Interviewer: The site on this target poses a mixed chemical problem. Greasy side chains (F76, L78, V82, L87) sit among positive charges (K50, K54, R75, R77) and two acids (D79, D85). What does a binder need there?

Designer: Nonpolar surface for the greasy patches, and polar or charged groups placed where they meet a partner. The target is H-NS from Prosechloris, a histone-like protein that helps organise bacterial DNA, and the binder is a nanobody. All structures and binding effects discussed here are computed predictions; none has been measured in a laboratory.

Interviewer: Here are the starting sequences, with each chain numbered from its first residue.
Target, H-NS: MILQREKVKVIAGIRSKMAEFDLSESDIFGGAKPASGSKKPKMIRYYDPKRGIKWAGRGRKPPEFEELSQEELDRFRLDTPVPADAL
Starting nanobody: QVQLVESGGGSVQAGGSLRLSCAASGRTDGIYVMAWFRQAPGKERENVAVISWKNGKTYYAESVKGRFTISRDNAKNTVYLQMNSLKPEDTAVYYCAALAVVTTGDGVPVPYTYWGQGTQVTVSS

A model of the two together, with the target as the first chain:
């Protein structure tokens, strides 16, 4: 009885946090298709045209870019992000 | 080595239309993307529309989708921005940009952006 009431309170708290941060069940449980048909393209900040390497400038850096000094990496930096499919 | 010349800017009432043109000249064979950007007073420059020279695909900022259309004339290295249903918040200096591959002195091909001088678009309420 007491345990069941605590579960209800925990669930309510989770729902409150989800509303506060605009979270969906997909955000929490890793929905299978986070808008796989989404029209929003990945935006690229760094582009190596010889090798075809594209990087958003955030998250995991491509291995080819990990070896570069900051000066070398900056040579591939775009003045503004560009959709990946445009490159 | 690439020159961009914008035209077609001006003043228009809300709900109206304007068509911008951008002609590229010089060493244009390295261009892989043409784009339109805009900068309103006190704001950072933002991308409005992109067209790929590689595959012709187009991309738009959410704020202009369904109202603005970017297109190209392949024979003339010219890009257009058709702006319909204009709003006062579209008021800005609009810049044409060409993203190209250039080769630096060490032989490494790198991206480079050429910018036009900008054309003013003013939308009155």
């Amino acid at each position: 009885m007491i345990l069941q009431r605590e579960k209800v309170k925990v669930i309510a708290g989770i729902r409150s946090k989800m509303a506060e941060f605009d979270l969906s069940e997909s955000d929490i449980f890793g929905g299978a298709k986070p808008a796989s048909g989404s029209k929003k393209p990945k935006m690229i900040r760094y582009y190596d045209p010889k090798r075809g390497i594209k990087w958003a400038g955030r998250g995991r850096k491509p291995p080819e870019f990990e070896e570069l000094s900051q000066e070398e990496l900056d040579r591939f930096r775009l003045d503004t992000p560009v959709p990946a499919d445009a490159l | 080595q690439v020159q961009l010349v914008e035209s077609g800017g001006g003043s228009v009432q809300a709900g109206g239309s304007l068509r911008l043109s951008c002609a590229a000249s010089g060493r244009t064979d390295g261009i892989y993307v043409m784009a339109w950007f805009r900068q309103a007073p006190g704001k950072e420059r933002e991308n409005v529309a992109v067209i790929s020279w590689k595959n012709g695909k187009t991309y738009y900022a959410e704020s202009v989708k369904g109202r603005f259309t970017i297109s190209r004339d392949n024979a003339k290295n010219t890009v257009y921005l058709q702006m319909n249903s204009l709003k006062p918040e579209d008021t800005a200096v609009y810049y044409c940009a060409a993203l190209a591959v250039v080769t630096t002195g060490d032989g490494v091909p790198v991206p480079y952006t050429y910018w036009g001088q900008g054309t003013q678009v003013t939308v009155s309420s």
The first variant is V101A+D106L, both in the binder's CDR3. Would the binder bind better or worse?

Designer: Worse, by prediction. In the starting design, binder V101 sits against the target's P49, and A101 still does. Binder D106 forms a salt bridge with the target's R75, and L106 finds no steady partner. Losing a charge opposite an arginine is the likelier cause, but the two substitutions came together. The starting design remains the current lead.

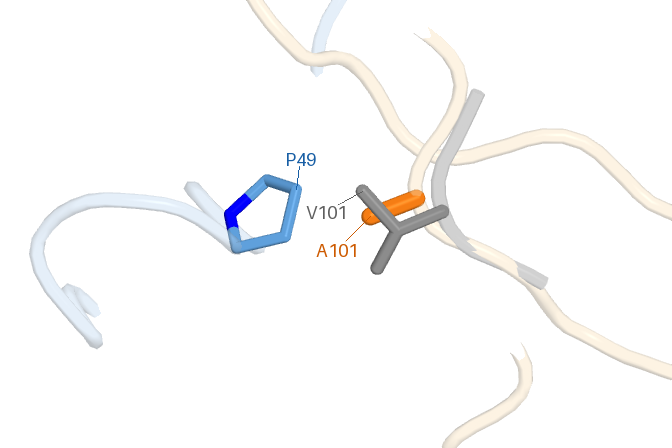
Close-up of V101A beside the target's P49, with the old side chain in gray, the new one in orange and the target in blue. Each close-up shows one of several predicted models, with close polar atoms joined by dashes; the text follows the consensus of the predictions, so the two can differ.

Interviewer: Next is V108I, also in CDR3. Which describes it better, a stronger binder than the current lead or a weaker one?

Designer: Neither; the two are predicted to bind about equally. Binder V108 rests on the target's F76, and I108 does the same. Isoleucine is only slightly larger and just as nonpolar, which probably explains the small effect. The lead stays as it was.

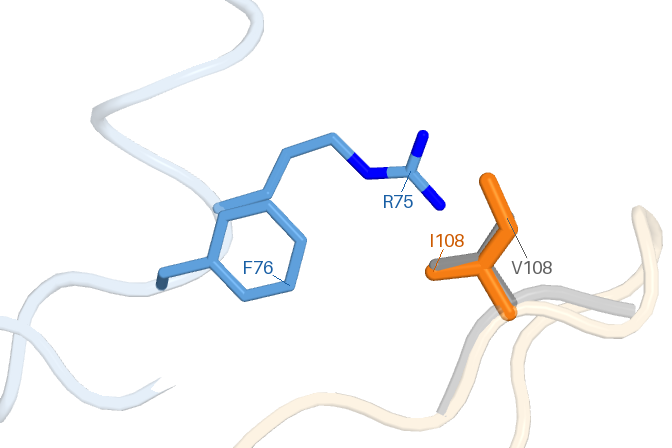
Close-up of V108I near the target's R75 and F76.

Interviewer: Assume S52K were introduced in CDR2. Is binding predicted to drop?

Designer: Yes, it's predicted to drop. The side chain of binder S52 hydrogen-bonds to the backbone of the target's A86 and also touches that residue. K52 keeps the touch but bonds to the backbone of L87 instead. Nearby, binder N55 loses its bond to the backbone of D85, while binder V50 gains contact with A86. A long, charged lysine may simply be a poor replacement for a small serine here. The lead is unchanged.

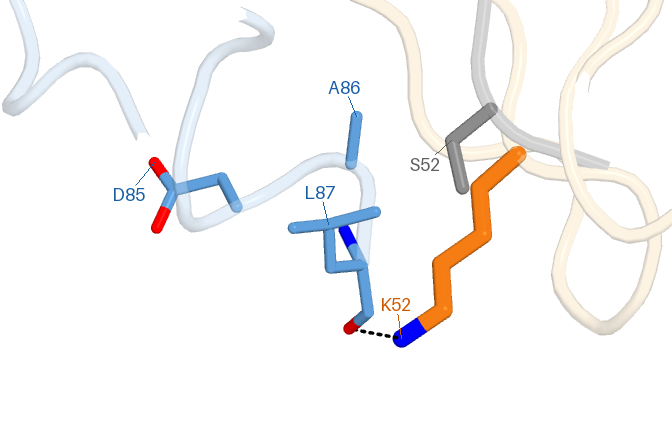
Close-up of S52K near the target's D85, A86 and L87.

Interviewer: How does binding shift, if at all, with L99F+P111L in CDR3?

Designer: It shifts downward, and by a large margin in the prediction. Binder L99 had been against the target's V82, and binder P111 had covered P49, F76 and L78. In the variant, neither new side chain can be placed with confidence. The contacts therefore can't say why it fails, or which substitution matters more. The lead holds.

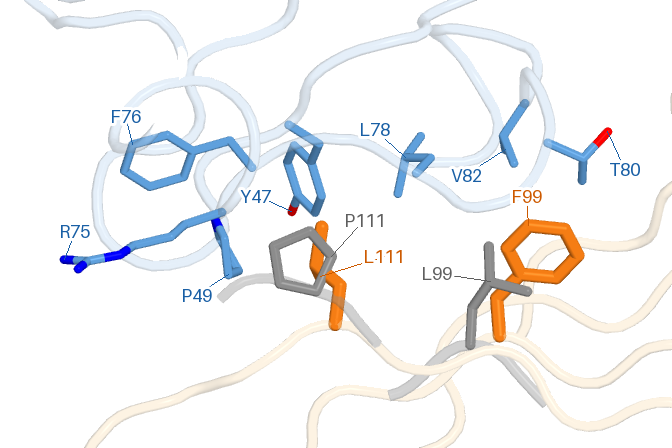
Close-up of L99F and P111L, with the target's Y47, P49, R75, F76, L78, T80 and V82.

Interviewer: Now V110Y+T113R, again in CDR3. Better or worse?

Designer: Worse, according to the model. Binder V110 lies against the target's R75 and F76; Y110 keeps R75 but loses F76. Binder T113 only touches D79, whereas R113 adds a salt bridge to D79 and hydrogen bonds to T80. Binder L99 also reaches L78. On paper that is a net gain in contacts, so they don't explain the result. New polar bonds are no guarantee of stronger predicted binding. The lead is kept.

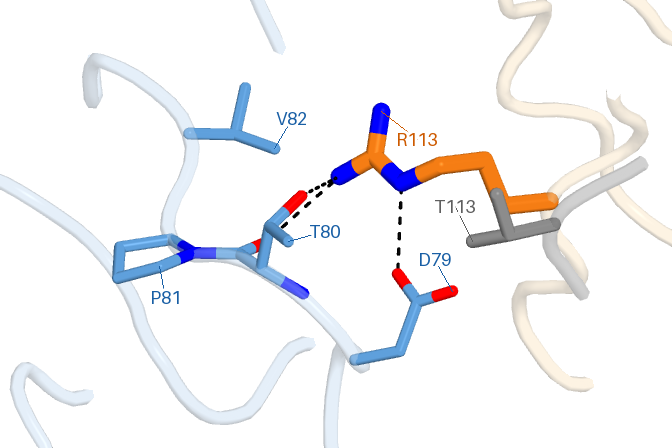
Close-up of T113R near the target's D79, T80, P81 and V82.

Interviewer: K54N, in the binder's CDR2: a stronger binder than the lead, or a weaker one?

Designer: Neither; it's expected to bind equivalently. The side chain of binder K54 hydrogen-bonds to the backbone of the target's L87. The shorter N54 gives that up and only grazes A86 and L87. The lost bond was probably worth little overall. The lead doesn't change.

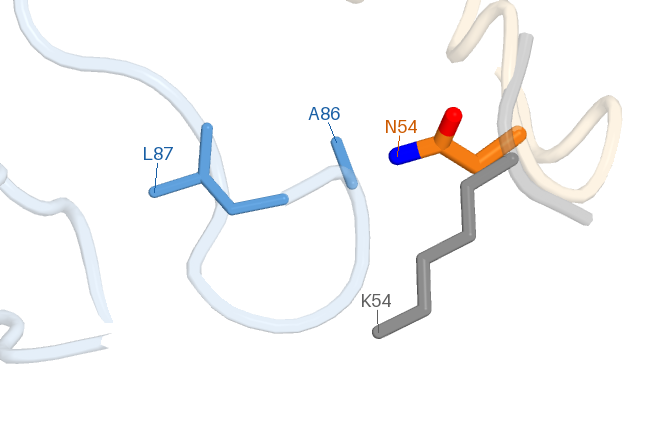
Close-up of K54N near the target's A86 and L87.

Interviewer: Suppose T104S is introduced in CDR3. Is binding predicted to drop?

Designer: No, it's predicted to stay level. Binder T104 hydrogen-bonds to the target's R75, and S104 preserves that bond. Both residues carry a hydroxyl, which is likely what counts here. Elsewhere, binder K57 gains a salt bridge with the target's D85, and binder Y59 a hydrogen bond to it, with no visible benefit. The same lead goes forward.

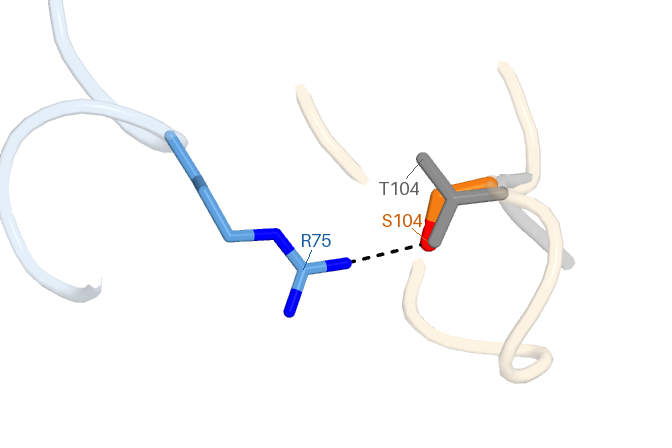
Close-up of T104S near the target's R75.

Interviewer: And K54I+D106Y, one substitution in CDR2 and one in CDR3. How does binding shift?

Designer: Sharply downward, in the prediction. I54 loses the bond to the backbone of the target's L87 and has only slight contact with A86 and L87. Y106 loses the salt bridge with R75 and finds nothing steady in its place, and binder T104 loses its own bond to R75. K54N also left position 54 with slight contact and stayed level, so suspicion falls on the missing acid at 106. That is still an inference from a pair. The lead is unaffected.

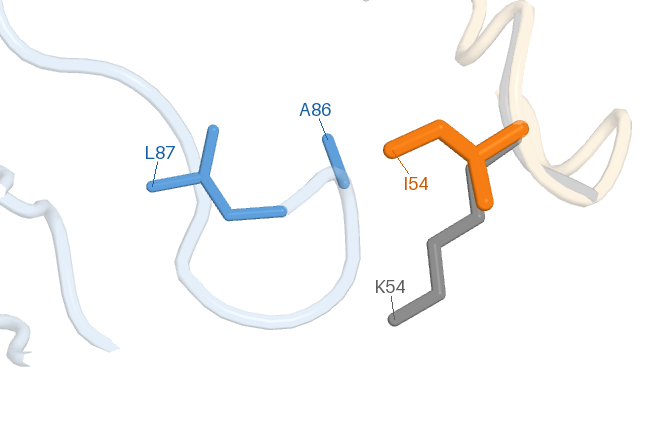
Close-up of K54I near the target's A86 and L87, with the old binder laid onto the new pose.

Interviewer: Position 54 again, this time K54R alone. Would the binder bind better or worse?

Designer: Neither; the prediction is much the same. R54 keeps the bond to the backbone of the target's L87, rests on that residue and adds a hydrogen bond to Y47. Binder K57 also picks up a salt bridge with D85. Arginine preserves lysine's positive charge, and the extra contacts seem to add little. The lead remains.

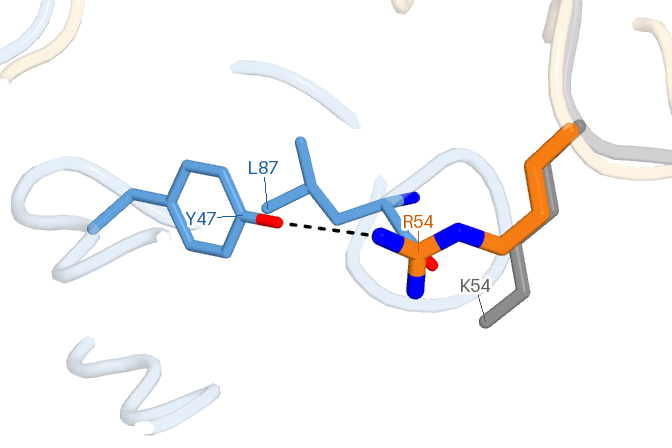
Close-up of K54R near the target's Y47 and L87.

Interviewer: V50G+Y59N, both in CDR2. Stronger than the current lead, or weaker?

Designer: A weaker one, as modelled. Binder V50 had been against the target's P83, and Y59 had covered P41, P83, D85 and A86. G50 has no steady contact, N59 just brushes L23, and the whole pose is different. Together the two substitutions remove a good deal of nonpolar surface, which may be the reason, though the pair can't be split. The lead stands.

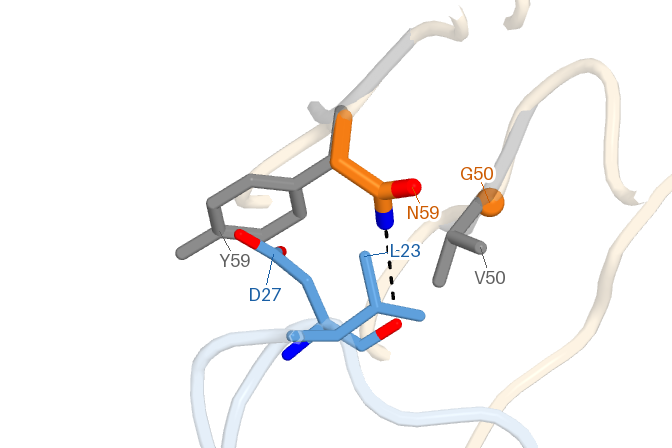
Close-up of V50G and Y59N near the target's L23 and D27, with the old binder laid onto the new pose.

Interviewer: Assume Y32F+V101A, in CDR1 and CDR3. Does predicted binding drop?

Designer: No, it's predicted to rise. F32 keeps tyrosine's contacts with the target's Y47 and L87, and A101 still touches P49. Phenylalanine lacks tyrosine's hydroxyl, so it may suit the greasy L87 better. The gain belongs to the pair, because neither substitution was tested alone. Both are carried forward, and this variant is the new current lead.

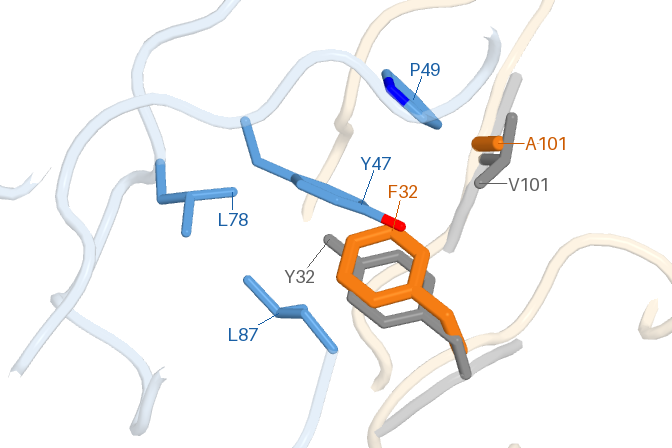
Close-up of Y32F and V101A near the target's Y47, P49, L78 and L87.

Interviewer: On that new lead, S52T in CDR2. What happens to binding?

Designer: It falls a long way, in the prediction. Binder S52 had bonded to the backbone of the target's A86 and touched that residue; T52 has no steady contact. The pose shifts, and binder N55 loses its bond to the backbone of D85. Threonine keeps the hydroxyl but adds a methyl group, so there may be little spare room at this position. The lead stays with F32 and A101.

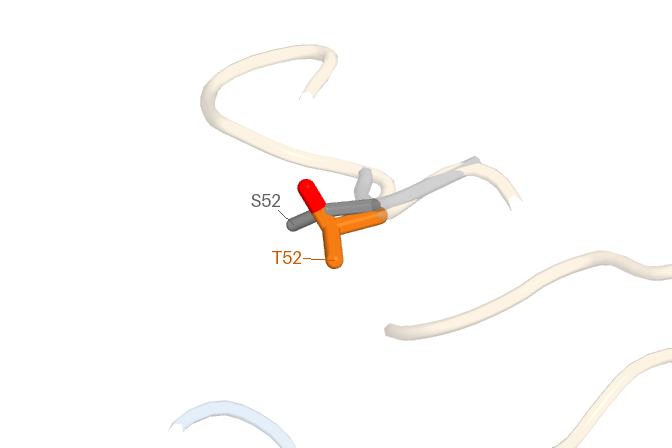
Close-up of S52T, with the old binder laid onto the new pose and no target residue close enough to be drawn.

Interviewer: Then V108L+P111V in CDR3. Better or worse?

Designer: Much worse, by prediction. L108 moves from the target's F76 to R75. V111 keeps proline's contacts with P49, F76 and L78, and its backbone bonds to the backbone of R75. Binder F32 gains L78, but binder V33 loses A86 and binder V110 loses F76. Those losses look too modest to account for so large a fall, and the pair hides which substitution drives it. The lead is retained.

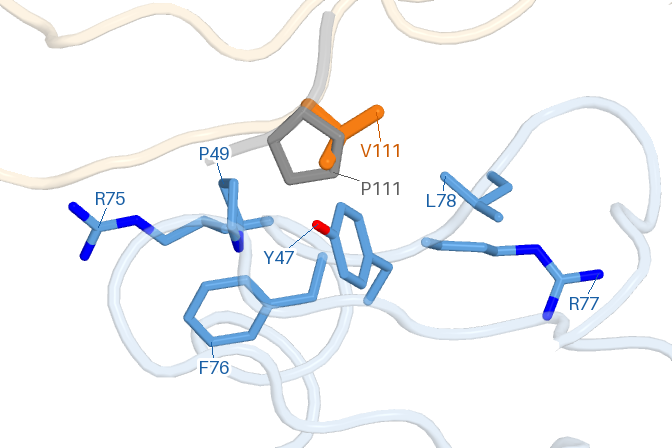
Close-up of P111V near the target's Y47, P49, R75, F76, R77 and L78.

Interviewer: V33F+P109Y, in CDR1 and CDR3: a stronger binder or a weaker one?

Designer: A far weaker one, the model suggests. Binder V33 sits on the target's A86, while the much larger F33 reaches V82 and L87 instead. Y109 stays on K50, as P109 did, and binder L99 gains L78. The added bulk at 33 may disturb the fit, but that can't be separated from the change at 109. The lead survives.

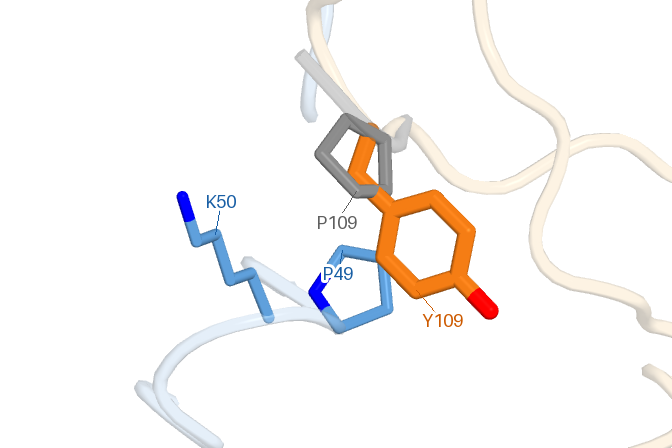
Close-up of P109Y near the target's P49 and K50.

Interviewer: Would Y59G+V108W, in CDR2 and CDR3, be predicted to lower binding?

Designer: Yes, it's predicted to lower it. In this lead, binder Y59 touches the target's P41, P83 and D85 and hydrogen-bonds to D85. G59 has no side chain to do any of that. W108 keeps F76 and spreads over D48, K50 and R51. The wider reach of tryptophan evidently doesn't make up the difference, though the blame can't be divided. No change to the lead.

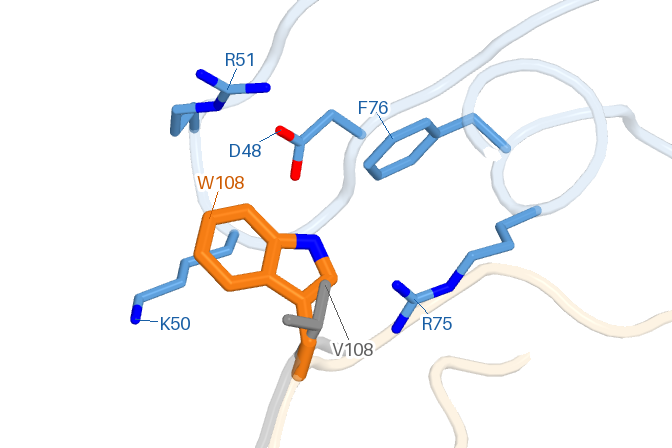
Close-up of V108W near the target's D48, K50, R51, R75 and F76.

Interviewer: Back to CDR1 with F32L. How does binding shift, if at all?

Designer: It shifts upward, in the prediction. L32 still rests on the target's Y47 and L87. Binder L99 now reaches L78, and W115, a framework residue of the binder, reaches T80. Leucine is nonpolar but not aromatic, so an aromatic ring doesn't seem to be needed here. This is a single substitution, so the gain is its own. It's carried forward, and the current lead now has L32 and A101.

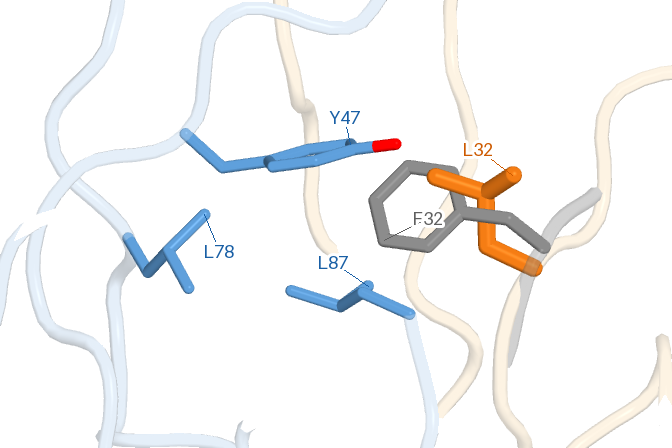
Close-up of F32L near the target's Y47, L78 and L87.

Interviewer: With that lead, V108D+P109L in CDR3. Better or worse?

Designer: Neither; it should be similar, according to the prediction. In this lead, binder V108 makes only light contact with the target's R75 and F76. D108 forms a salt bridge with R75, and L109 keeps K50 while adding P49. Binder V110 loses F76. An acid opposite an arginine is sensible chemistry, but any benefit may be offset elsewhere in the pair. The lead is as before.

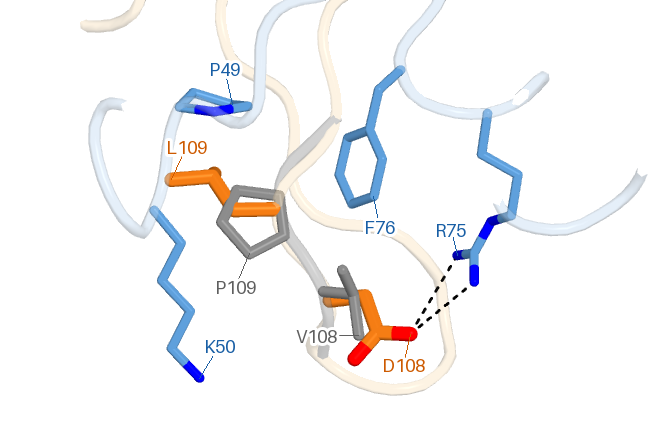
Close-up of V108D and P109L near the target's P49, K50, R75 and F76.

Interviewer: K54R+K57R, both in CDR2. Stronger than the lead, or weaker?

Designer: Neither; the two are predicted to be equivalent. Binder K54 lies close to the target's own K54, a like charge, while bonding to the backbone of L87 and resting on that residue. R54 bonds to the backbone of both D85 and L87. R57 keeps K57's salt bridge with D85 and adds contact with it. Positive charge is kept at both positions, which fits the level result. The lead carries on.

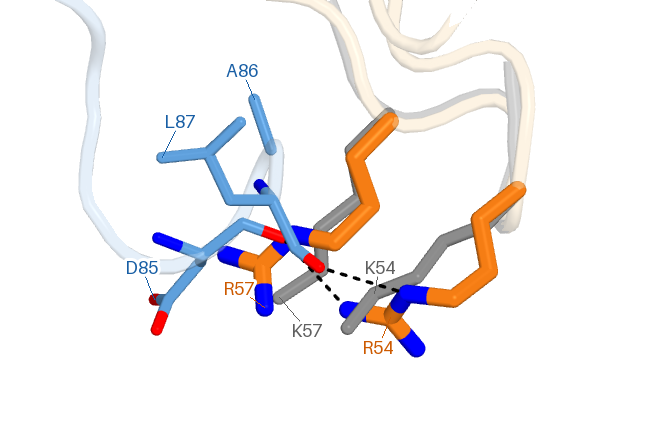
Close-up of K54R and K57R near the target's D85, A86 and L87.

Interviewer: And Y59T alone, in CDR2. Is binding predicted to drop?

Designer: No, it's predicted to hold level. That's surprising from the contacts: T59 keeps only the target's P83, losing P41, A86 and both the contact and the hydrogen bond with D85. Binder L32 also loses L87. The contacts don't explain why this costs so little. It does weaken the case that losing tyrosine was, by itself, what hurt the earlier pairs at 59. The lead is unchanged.

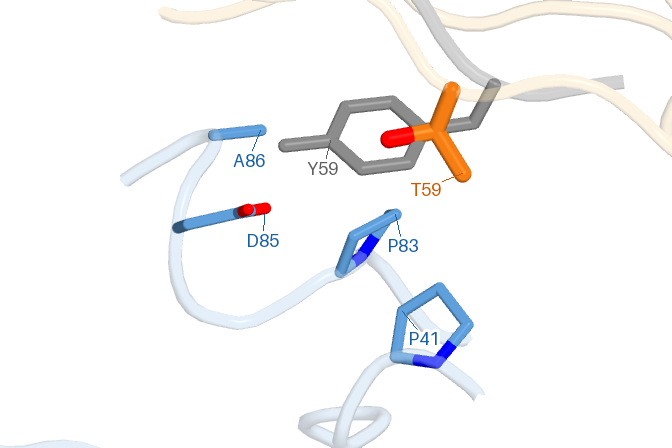
Close-up of Y59T near the target's P41, P83, D85 and A86.

Interviewer: So which design is the overall best?

Designer: The one carrying Y32L+V101A relative to the start. It's predicted to bind far better than the starting design, and its modelled interface is confident.
Final nanobody: QVQLVESGGGSVQAGGSLRLSCAASGRTDGILVMAWFRQAPGKERENVAVISWKNGKTYYAESVKGRFTISRDNAKNTVYLQMNSLKPEDTAVYYCAALAAVTTGDGVPVPYTYWGQGTQVTVSS

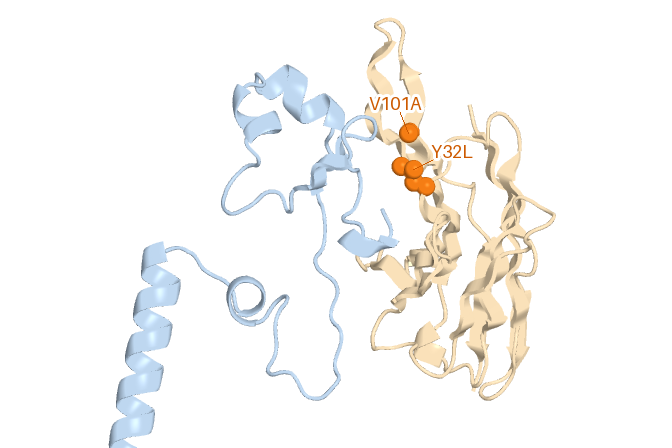
The whole final complex, with the target in pale blue, the binder in pale orange and the side chains that differ from the start as orange spheres.

Interviewer: What, then, does this target want from a binder?

Designer: The predictions favor a nonpolar, non-aromatic side chain at binder position 32, against the target's Y47 and L87. Leucine is the best of the three residues tried. At 52 they favor a small serine facing A86, since both threonine and lysine lower predicted binding. At 106 they favor an acid facing R75. Both variants without it do worse, although each carried a second substitution. A hydroxyl at 104 supports the same arginine.

Interviewer: And where is there freedom, or danger?

Designer: Position 54 tolerates asparagine or arginine, and 59 tolerates threonine. Position 108 accepts isoleucine, and aspartate when paired with P109L. Alanine at 101 is compatible with the best design, though its own effect is unknown. I'd be cautious about replacing P111 or enlarging V33: every variant that did so falls far, but always with a partner substitution. The broader warning is against counting contacts. Several variants gain bonds or surface and are still predicted to be no better, or worse.